A lysine at the tip of a loop, where proteins of this family carry their lipoyl cofactor, marks the site on a bacterial glycine cleavage system H protein. Beside it run several strands, flanked by helices, and a 125-residue nanobody is modelled against this surface. Every structure described here, and every gain, loss or lack of change, is estimated by computation rather than measured.

Target sequence: MIEDANIDGGATMQISGFDFPDDLYYDKLHGWARVEGNVVIQGMTDFGQKIAQEIVFVEIPRTGREVQQGQTFMSMESGKWVGRIAALVSGKITEVNEELEWEPTLINESPFDEGWLVKIEMFDPAELGNLMRADSPELKAFIEEEAEKYKEILGQ

Starting nanobody: QVQLVESGGGLVQAGGSLRLSCAASGFTSSIYAMAWFRRAPGKEREFVAAIEWSDDYTYYADSVKGRFTISRDHAKNTVSLQMNSLRPEDTAVYYCAAYRDDDDTFFFGLPDAYWGQGTRVTVSA

The two are predicted to dock like this:
Amino acid sequence: MIEDANIDGGATMQISGFDFPDDLYYDKLHGWARVEGNVVIQGMTDFGQKIAQEIVFVEIPRTGREVQQGQTFMSMESGKWVGRIAALVSGKITEVNEELEWEPTLINESPFDEGWLVKIEMFDPAELGNLMRADSPELKAFIEEEAEKYKEILGQ
Amino acid sequence: QVQLVESGGGLVQAGGSLRLSCAASGFTSSIYAMAWFRRAPGKEREFVAAIEWSDDYTYYADSVKGRFTISRDHAKNTVSLQMNSLRPEDTAVYYCAAYRDDDDTFFFGLPDAYWGQGTRVTVSA
Repeated sequence: MIEDANIDGGATMQISGFDFPDDLYYDKLHGWARVEGNVVIQGMTDFGQKIAQEIVFVEIPRTGREVQQGQTFMSMESGKWVGRIAALVSGKITEVNEELEWEPTLINESPFDEGWLVKIEMFDPAELGNLMRADSPELKAFIEEEAEKYKEILGQ
Repeated sequence: QVQLVESGGGLVQAGGSLRLSCAASGFTSSIYAMAWFRRAPGKEREFVAAIEWSDDYTYYADSVKGRFTISRDHAKNTVSLQMNSLRPEDTAVYYCAAYRDDDDTFFFGLPDAYWGQGTRVTVSA
């Protein structure tokens, strides 16, 4: 099938040839969130790491810091580019992936697993309603627009 | 039309200082961020510094941290780059860039920015 990109019933969605696991929430800065109780694990999508290219540095935030949904709270470098990472939910950062200080390419190699960035204890779980899901038409339209915007980087 | 005008470039001895300025005009939407890039002779354009317009979150390339300071005047849509402790390797044309609030900017320097014409900085040994 067709747009499907869907490989496994309910496991992951494909959009423009990139994986979007169906258990995650997404924003428009190529972030994903996995909900575990009142805590969100946040990372960068496979699409995001592909357009970012090789990550060489990530600014690791302090635990205990409070952030607001959509607030930039981390930066990253990939070769000659500098990018931003915005919080997917408002909350308190409770854990950080300290391995990224020594091995930032985990974001490229394992974006949905070992490349996780932070864990945030949510102030308001209702904010998840502002995010997109894998089967959302808004996410599909956004990623298709982003794929065209970055087509030279993607080799298209 | 959107215009970015850089100023403040010039010739300076190593160890000296310069202050660059960039004024943005012609925007119909809010500015999300402004940035400085530079292109040294024979090299590709590289990121120097950026500042987010609403909350002053700043970004610096590792090569300029501690020496350069980016700042903005929100009322005049002007960004400045204070460059201290200049070195010969800082010699470049410096370009201002601006990013609109409605563009979902992920990385600074990708093709969706508005660019100025550049101002030349030469640092002599």

Residues are numbered sequentially along each chain, not by an antibody scheme. The binder's CDR3 loop forms backbone hydrogen bonds with the target strand bearing Val82 and Arg84, while CDR1, CDR2 and the framework touch the surrounding surface. All substitutions are in the binder, and each step is made from and compared with the best design so far.

## Step 1: F107N

Phe107 in CDR3 lies against the target's Ala52, Met76, Trp81, Val82 and Gly83. With asparagine in its place, the variant scores below the starting design, and no reliable binding geometry emerges. A small polar amide is probably a poor partner for this largely nonpolar patch.

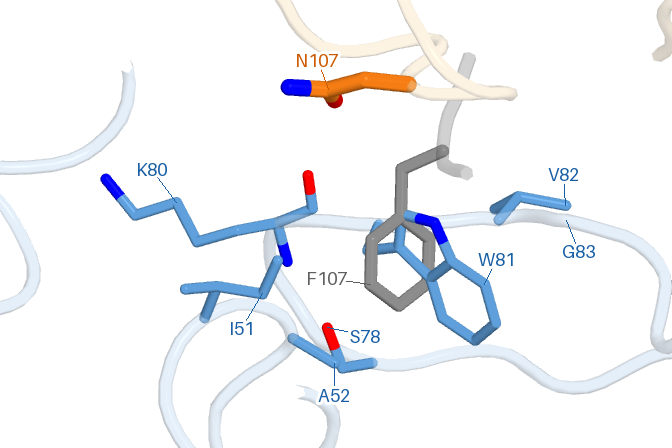
F107N near target Ala52, Trp81 and Val82, with the old side chain in gray, the new one in orange and the target's residues in blue. In every panel, a dashed line is a polar contact in that particular model; some don't hold up in repeat predictions, and the text doesn't count them.

## Step 2: F107I

Isoleucine replaces the same ring, which spans target Met76 and Trp81. This variant also scores below the start and cannot be placed with confidence. Hydrophobicity alone seems insufficient, perhaps because a short, branched chain lacks the reach and flat face of phenylalanine.

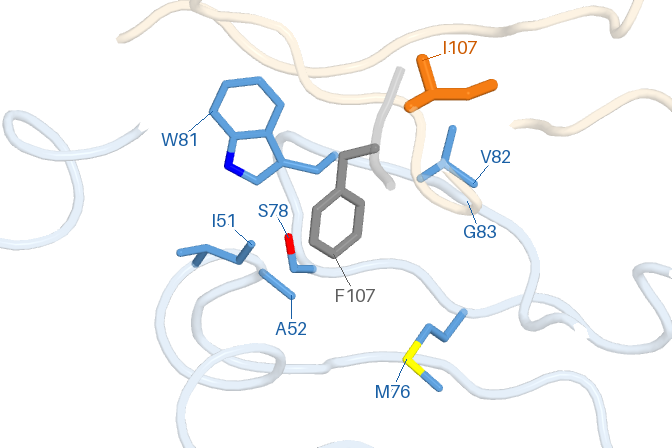
F107I among target Ile51, Ala52, Met76 and Trp81.

## Step 3: D104G

Asp104 in CDR3 rests against target Lys28, and glycine removes its side chain. The result scores below the start, with its position on the target uncertain. Losing a negative charge near the lysine may matter, though glycine could equally make the loop too flexible.

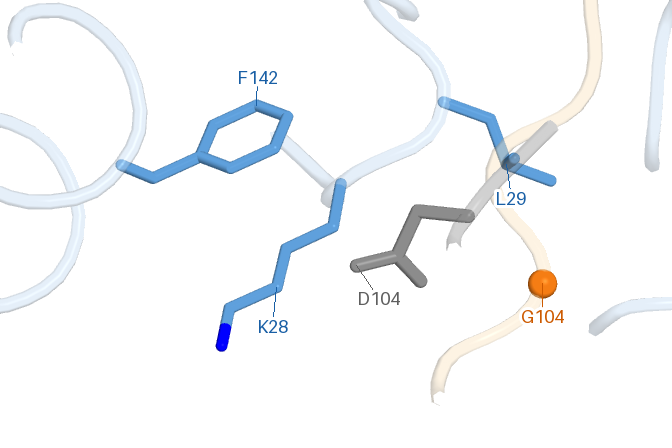
D104G beside target Lys28, Leu29 and Phe142.

## Step 4: F106P and P111L

Binder Phe106 nestles among target Leu29, His30, Met44, Gly48, Ile51 and Met76, and its backbone hydrogen bonds to that of Arg84. Pro111, further along CDR3, only grazes target Lys149. Together the substitutions score below the start and yield no dependable model of the complex. Loss of the ring is a plausible cause, but adding one proline and removing another may also reshape the loop.

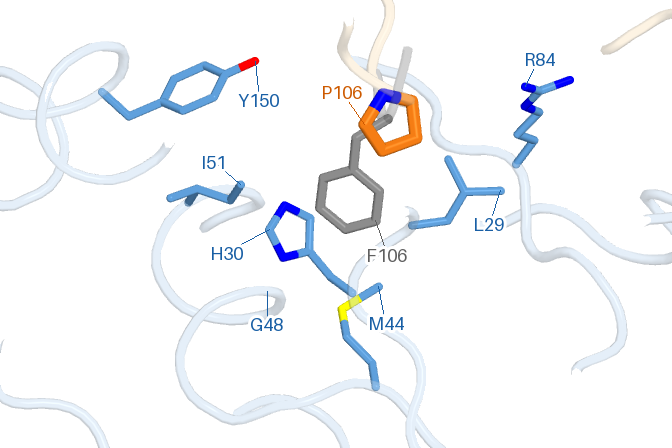
F106P with target Leu29, His30, Met44, Ile51 and Arg84.

## Step 5: Y57L and F107Y

Tyr57 in CDR2 hydrogen bonds to target Glu59 and leans on Thr72 and Phe73. It becomes leucine, while binder Phe107, on the patch around target Trp81, gains a hydroxyl. The pair scores below the start, and its contacts remain unresolved. Leucine cannot make the hydrogen bond, and the new hydroxyl may be costly to bury, but this step does not separate the two.

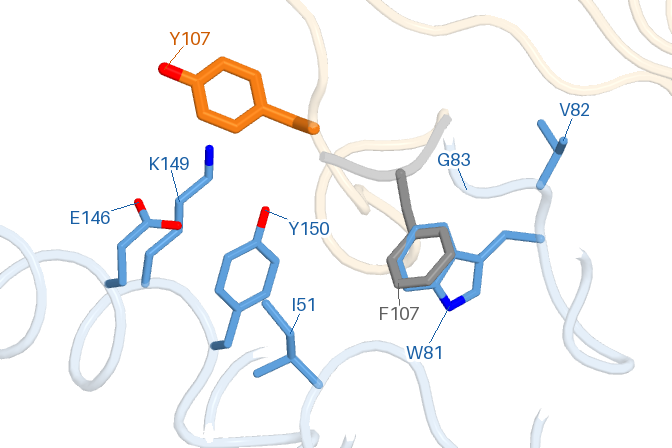
F107Y near target Ile51, Trp81, Val82 and Tyr150.

## Step 6: F106Q and F108L

Glutamine replaces binder Phe106 in the pocket lined by target Leu29, Met44 and Ile51. Leucine replaces binder Phe108, whose backbone pairs with that of target Val82. The variant scores below the start, without a trustworthy placement. A polar amide probably suits the pocket poorly. Leucine can still offer the backbone bond, though the ring it replaces may help support the loop.

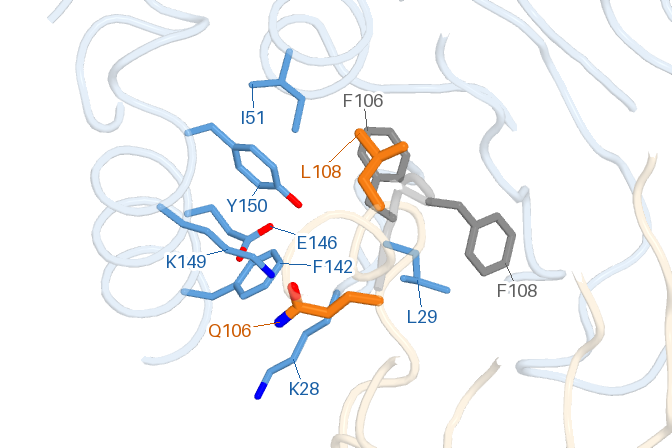
F106Q and F108L laid onto the earlier design's pose, near target Leu29, Ile51, Phe142 and Tyr150.

## Step 7: F107G and F108E

Glycine removes the binder ring that covers target Ala52 and Trp81, and glutamate puts a charge on the residue paired with target Val82. This combination scores below the start, and no clear complex is predicted. An uncovered nonpolar patch and an acid at the edge of the interface could both contribute.

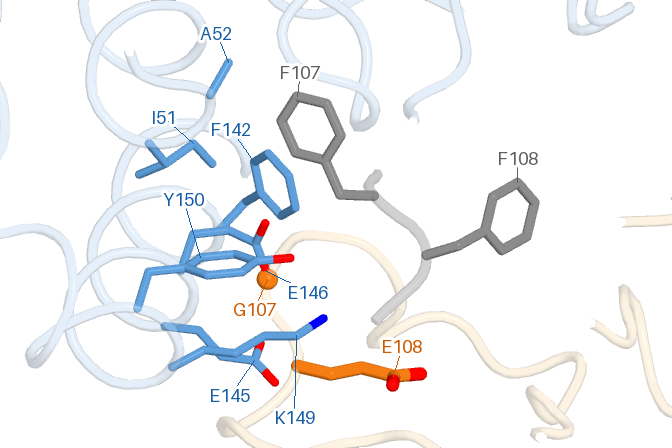
F107G and F108E laid onto the earlier design's pose, with target Ile51, Ala52, Glu145, Glu146 and Lys149.

## Step 8: G109I

Gly109 in CDR3 makes only glancing contact with target Trp81. Isoleucine here scores below the start and leaves the binding geometry in doubt. So light a contact explains little, but the loop may need a backbone turn or a tight clearance that glycine allows.

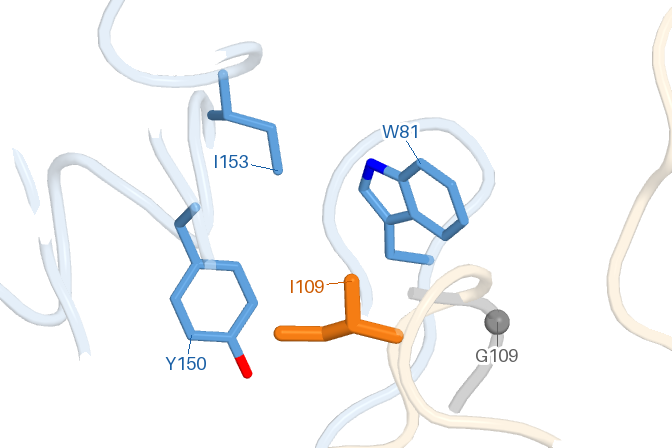
G109I laid onto the earlier design's pose, beside target Trp81, Tyr150 and Ile153.

## Step 9: Y32D and G109F

Tyr32 in CDR1 lies against target Arg84 and hydrogen bonds to it. It becomes aspartate, while binder Gly109, at the fringe of target Trp81, becomes phenylalanine. The variant scores below the start, which remains the best design so far. With no convincing placement, the cause is open: aspartate's complementary charge may not make up for the lost ring, or position 109 may have no room for bulk.

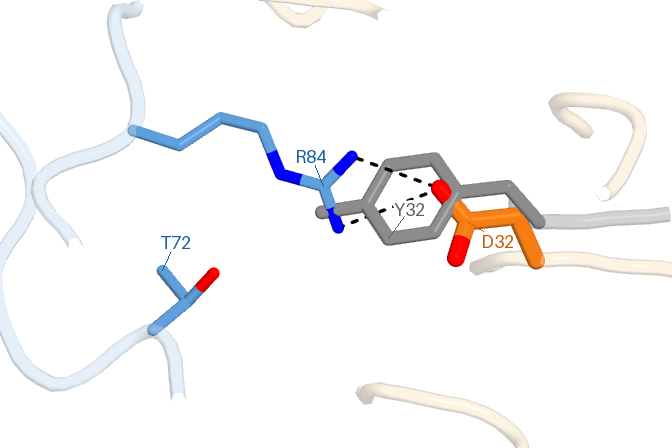
Y32D near target Thr72 and Arg84.

## Step 10: F106G

Glycine strips binder Phe106 of the ring that reaches target Leu29, His30, Met44 and Ile51. This single substitution scores below the start and gives no settled complex. It shows that Phe106 matters in its own right, probably by filling the pocket and steadying the backbone that pairs with target Arg84.

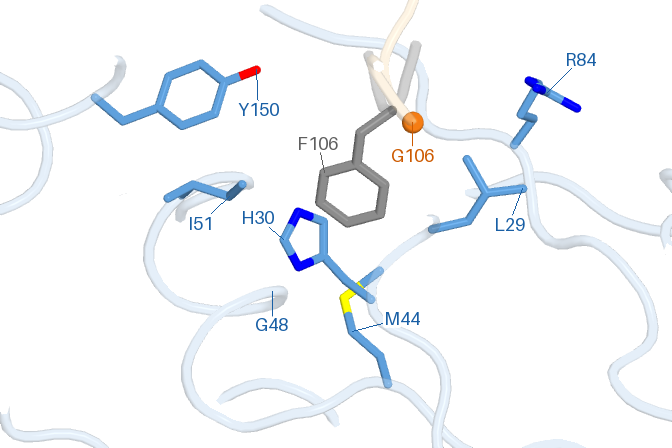
F106G among target Leu29, His30, Met44, Gly48 and Ile51.

## Step 11: Y32F

Binder Tyr32, which both touches and hydrogen bonds to target Arg84, loses only its hydroxyl. The variant scores above the start and becomes the best design so far, so Y32F is carried forward.

Phe32 still lies against Arg84, without the hydrogen bond. Elsewhere, binder Tyr57 gains contact with target Met74, and binder Asp104 parts from target Lys28. The ring appears to be the useful part of residue 32. An interfacial hydrogen bond must repay the cost of taking its partners out of water, and this one may not.

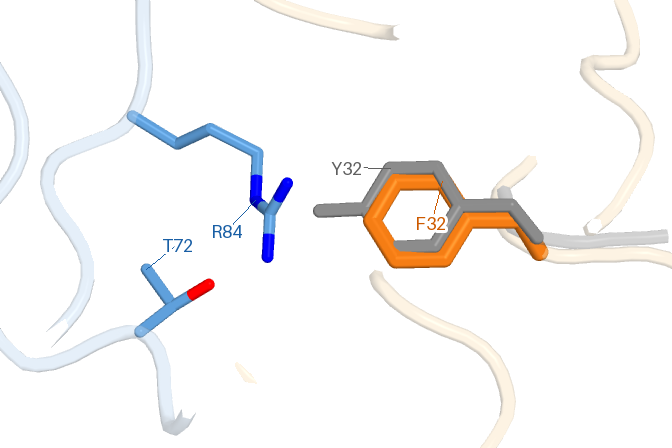
Y32F beside target Arg84 and Thr72.

## Step 12: F106N and F107W

Binder Phe106 fills the pocket by target Leu29 and Met44, and Phe107 now touches target Ile51 along with the patch around Trp81. Changing them to asparagine and tryptophan gives a variant that scores far below the best design so far, with no credible arrangement on the target. Asparagine probably underfills one space while tryptophan may crowd the other, though their shares of the loss are unknown.

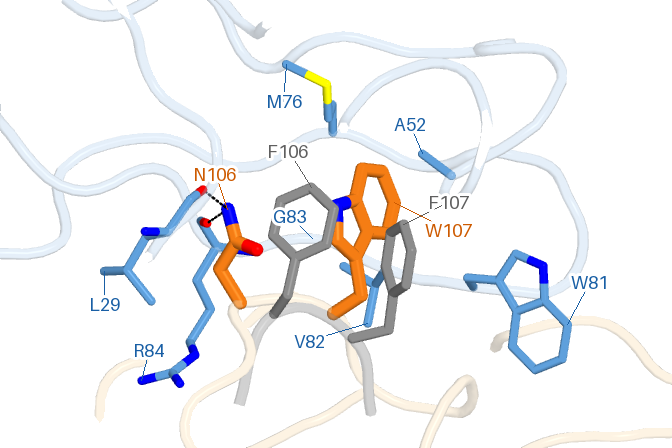
F106N and F107W with target Leu29, Met76, Trp81 and Arg84.

## Step 13: D56G and L110G

Asp56 in CDR2 has no lasting contact with the target, whereas Leu110 in CDR3 rests on target Trp81 and Tyr150. With glycine at both positions, the variant scores far above the best design so far, and both substitutions are kept.

Gly56 still makes no steady contact, and Gly110 only brushes Trp81. Binder Pro111, however, now settles against target Lys149 and Tyr150. Binder Asp104 regains target Lys28, while binder Tyr57 leaves target Met74. Removing the leucine may let CDR3 seat its proline on the helix. D56G could also help by easing a turn in CDR2, so neither substitution can take the credit alone.

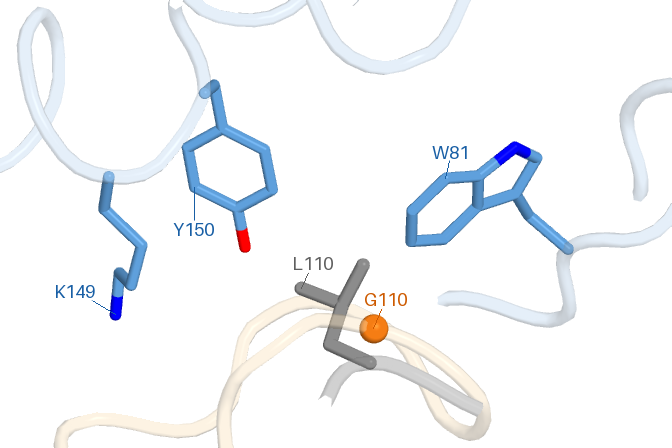
L110G near target Trp81, Lys149 and Tyr150.

## Step 14: T105R and F107Y

Thr105 in CDR3, linked to target Arg84 by a backbone hydrogen bond, becomes arginine. Binder Phe107, against target Ile51, Ala52, Met76 and the Trp81 strand, becomes tyrosine. The pair scores far below the best design so far.

The binder shifts on the target. Its Arg105 hydrogen bonds to the backbone of target Leu29 and touches Leu29, His30 and Trp81, while its Tyr107 moves to target Lys80, Trp81, Tyr150 and Ile153. Target Arg84 trades binder Phe32 for contact with binder Tyr57 and a salt bridge to Asp55, and binder Glu52 loses target Thr72. The new contacts apparently do not compensate for the original fit, and either substitution could drive the shift.

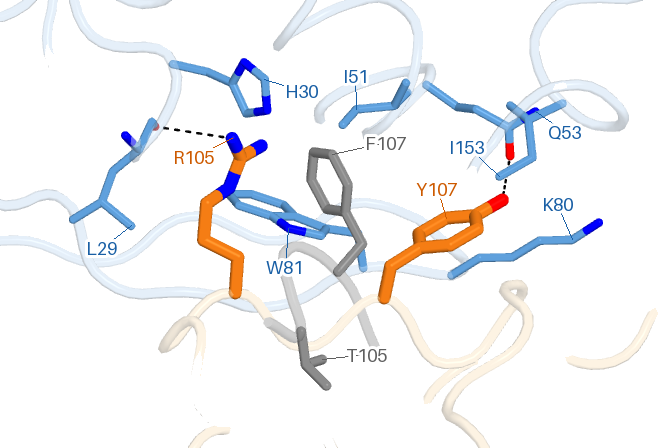
T105R and F107Y, with the old binder laid onto the new pose, near target Leu29, His30, Lys80, Trp81 and Ile153.

## Step 15: F106P

Proline replaces binder Phe106, this time alone, removing the ring from the pocket between target Leu29 and Met76. The variant scores below the best design so far.

Pro106 keeps the backbone bond to target Arg84 and still touches Leu29 and His30, but does not reach Met44, Gly48, Ile51 or Met76. Binder Phe107 picks up target Met44, and binder Tyr59 loses target Val82. Since the backbone bond survives, the loss most likely reflects a poorly filled pocket.

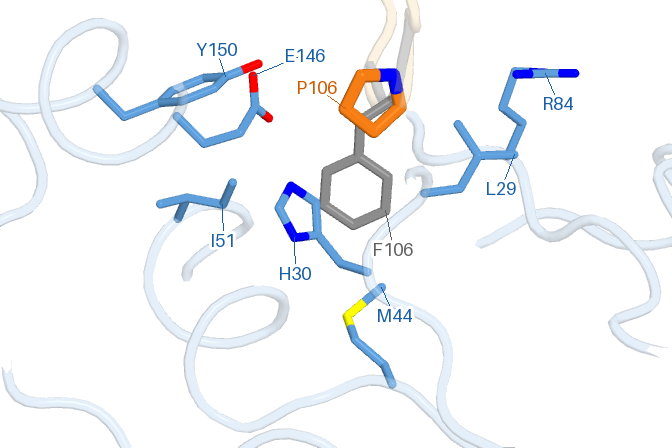
F106P among target Leu29, His30, Met44, Ile51 and Arg84.

## What the target asks of a binder

The best design overall comes from step 13 and carries Y32F, D56G and L110G. It scores far above the start, and its interface is predicted with moderate confidence.

Final nanobody: QVQLVESGGGLVQAGGSLRLSCAASGFTSSIFAMAWFRRAPGKEREFVAAIEWSDGYTYYADSVKGRFTISRDHAKNTVSLQMNSLRPEDTAVYYCAAYRDDDDTFFFGGPDAYWGQGTRVTVSA

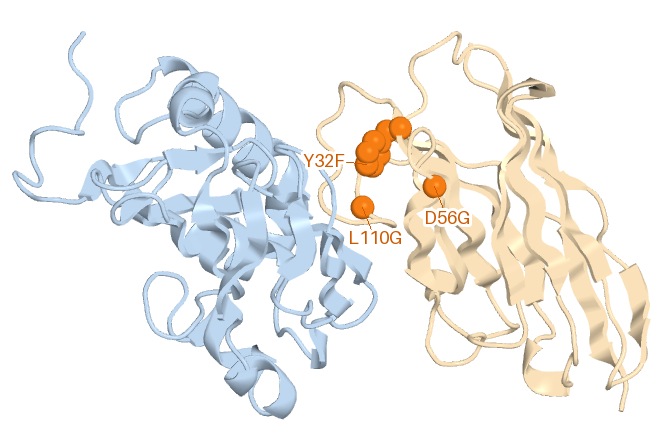
The whole final complex, with the target in pale blue, the binder in pale orange and the side chains that differ from the start as orange spheres.

The predictions favor a CDR3 that pairs its backbone with target Val82 and Arg84 and presents adjacent phenylalanines. Binder Phe106 fills the pocket by target Leu29, Met44 and Ile51, and binder Phe107 covers target Ala52, Met76 and Trp81. At binder position 32, phenylalanine is preferred to tyrosine against target Arg84. Glycine is favored at binder position 109, and jointly at 56 and 110, with Pro111 lying on the target's helix.

Around this core, the model retains salt bridges from binder Glu44 and Asp112 to target Lys80 and Lys149, and hydrogen bonds from binder Glu52 and Tyr57 to target Thr72 and Glu59, although no step tests these individually.

The predictions disfavor shrinking either central phenylalanine, adding bulk at 109 or replacing Asp104 with glycine. Polar residues at 106 and larger rings at 107 also fare poorly, though they appear only alongside other substitutions. Plain phenylalanine at both positions remains the best supported choice.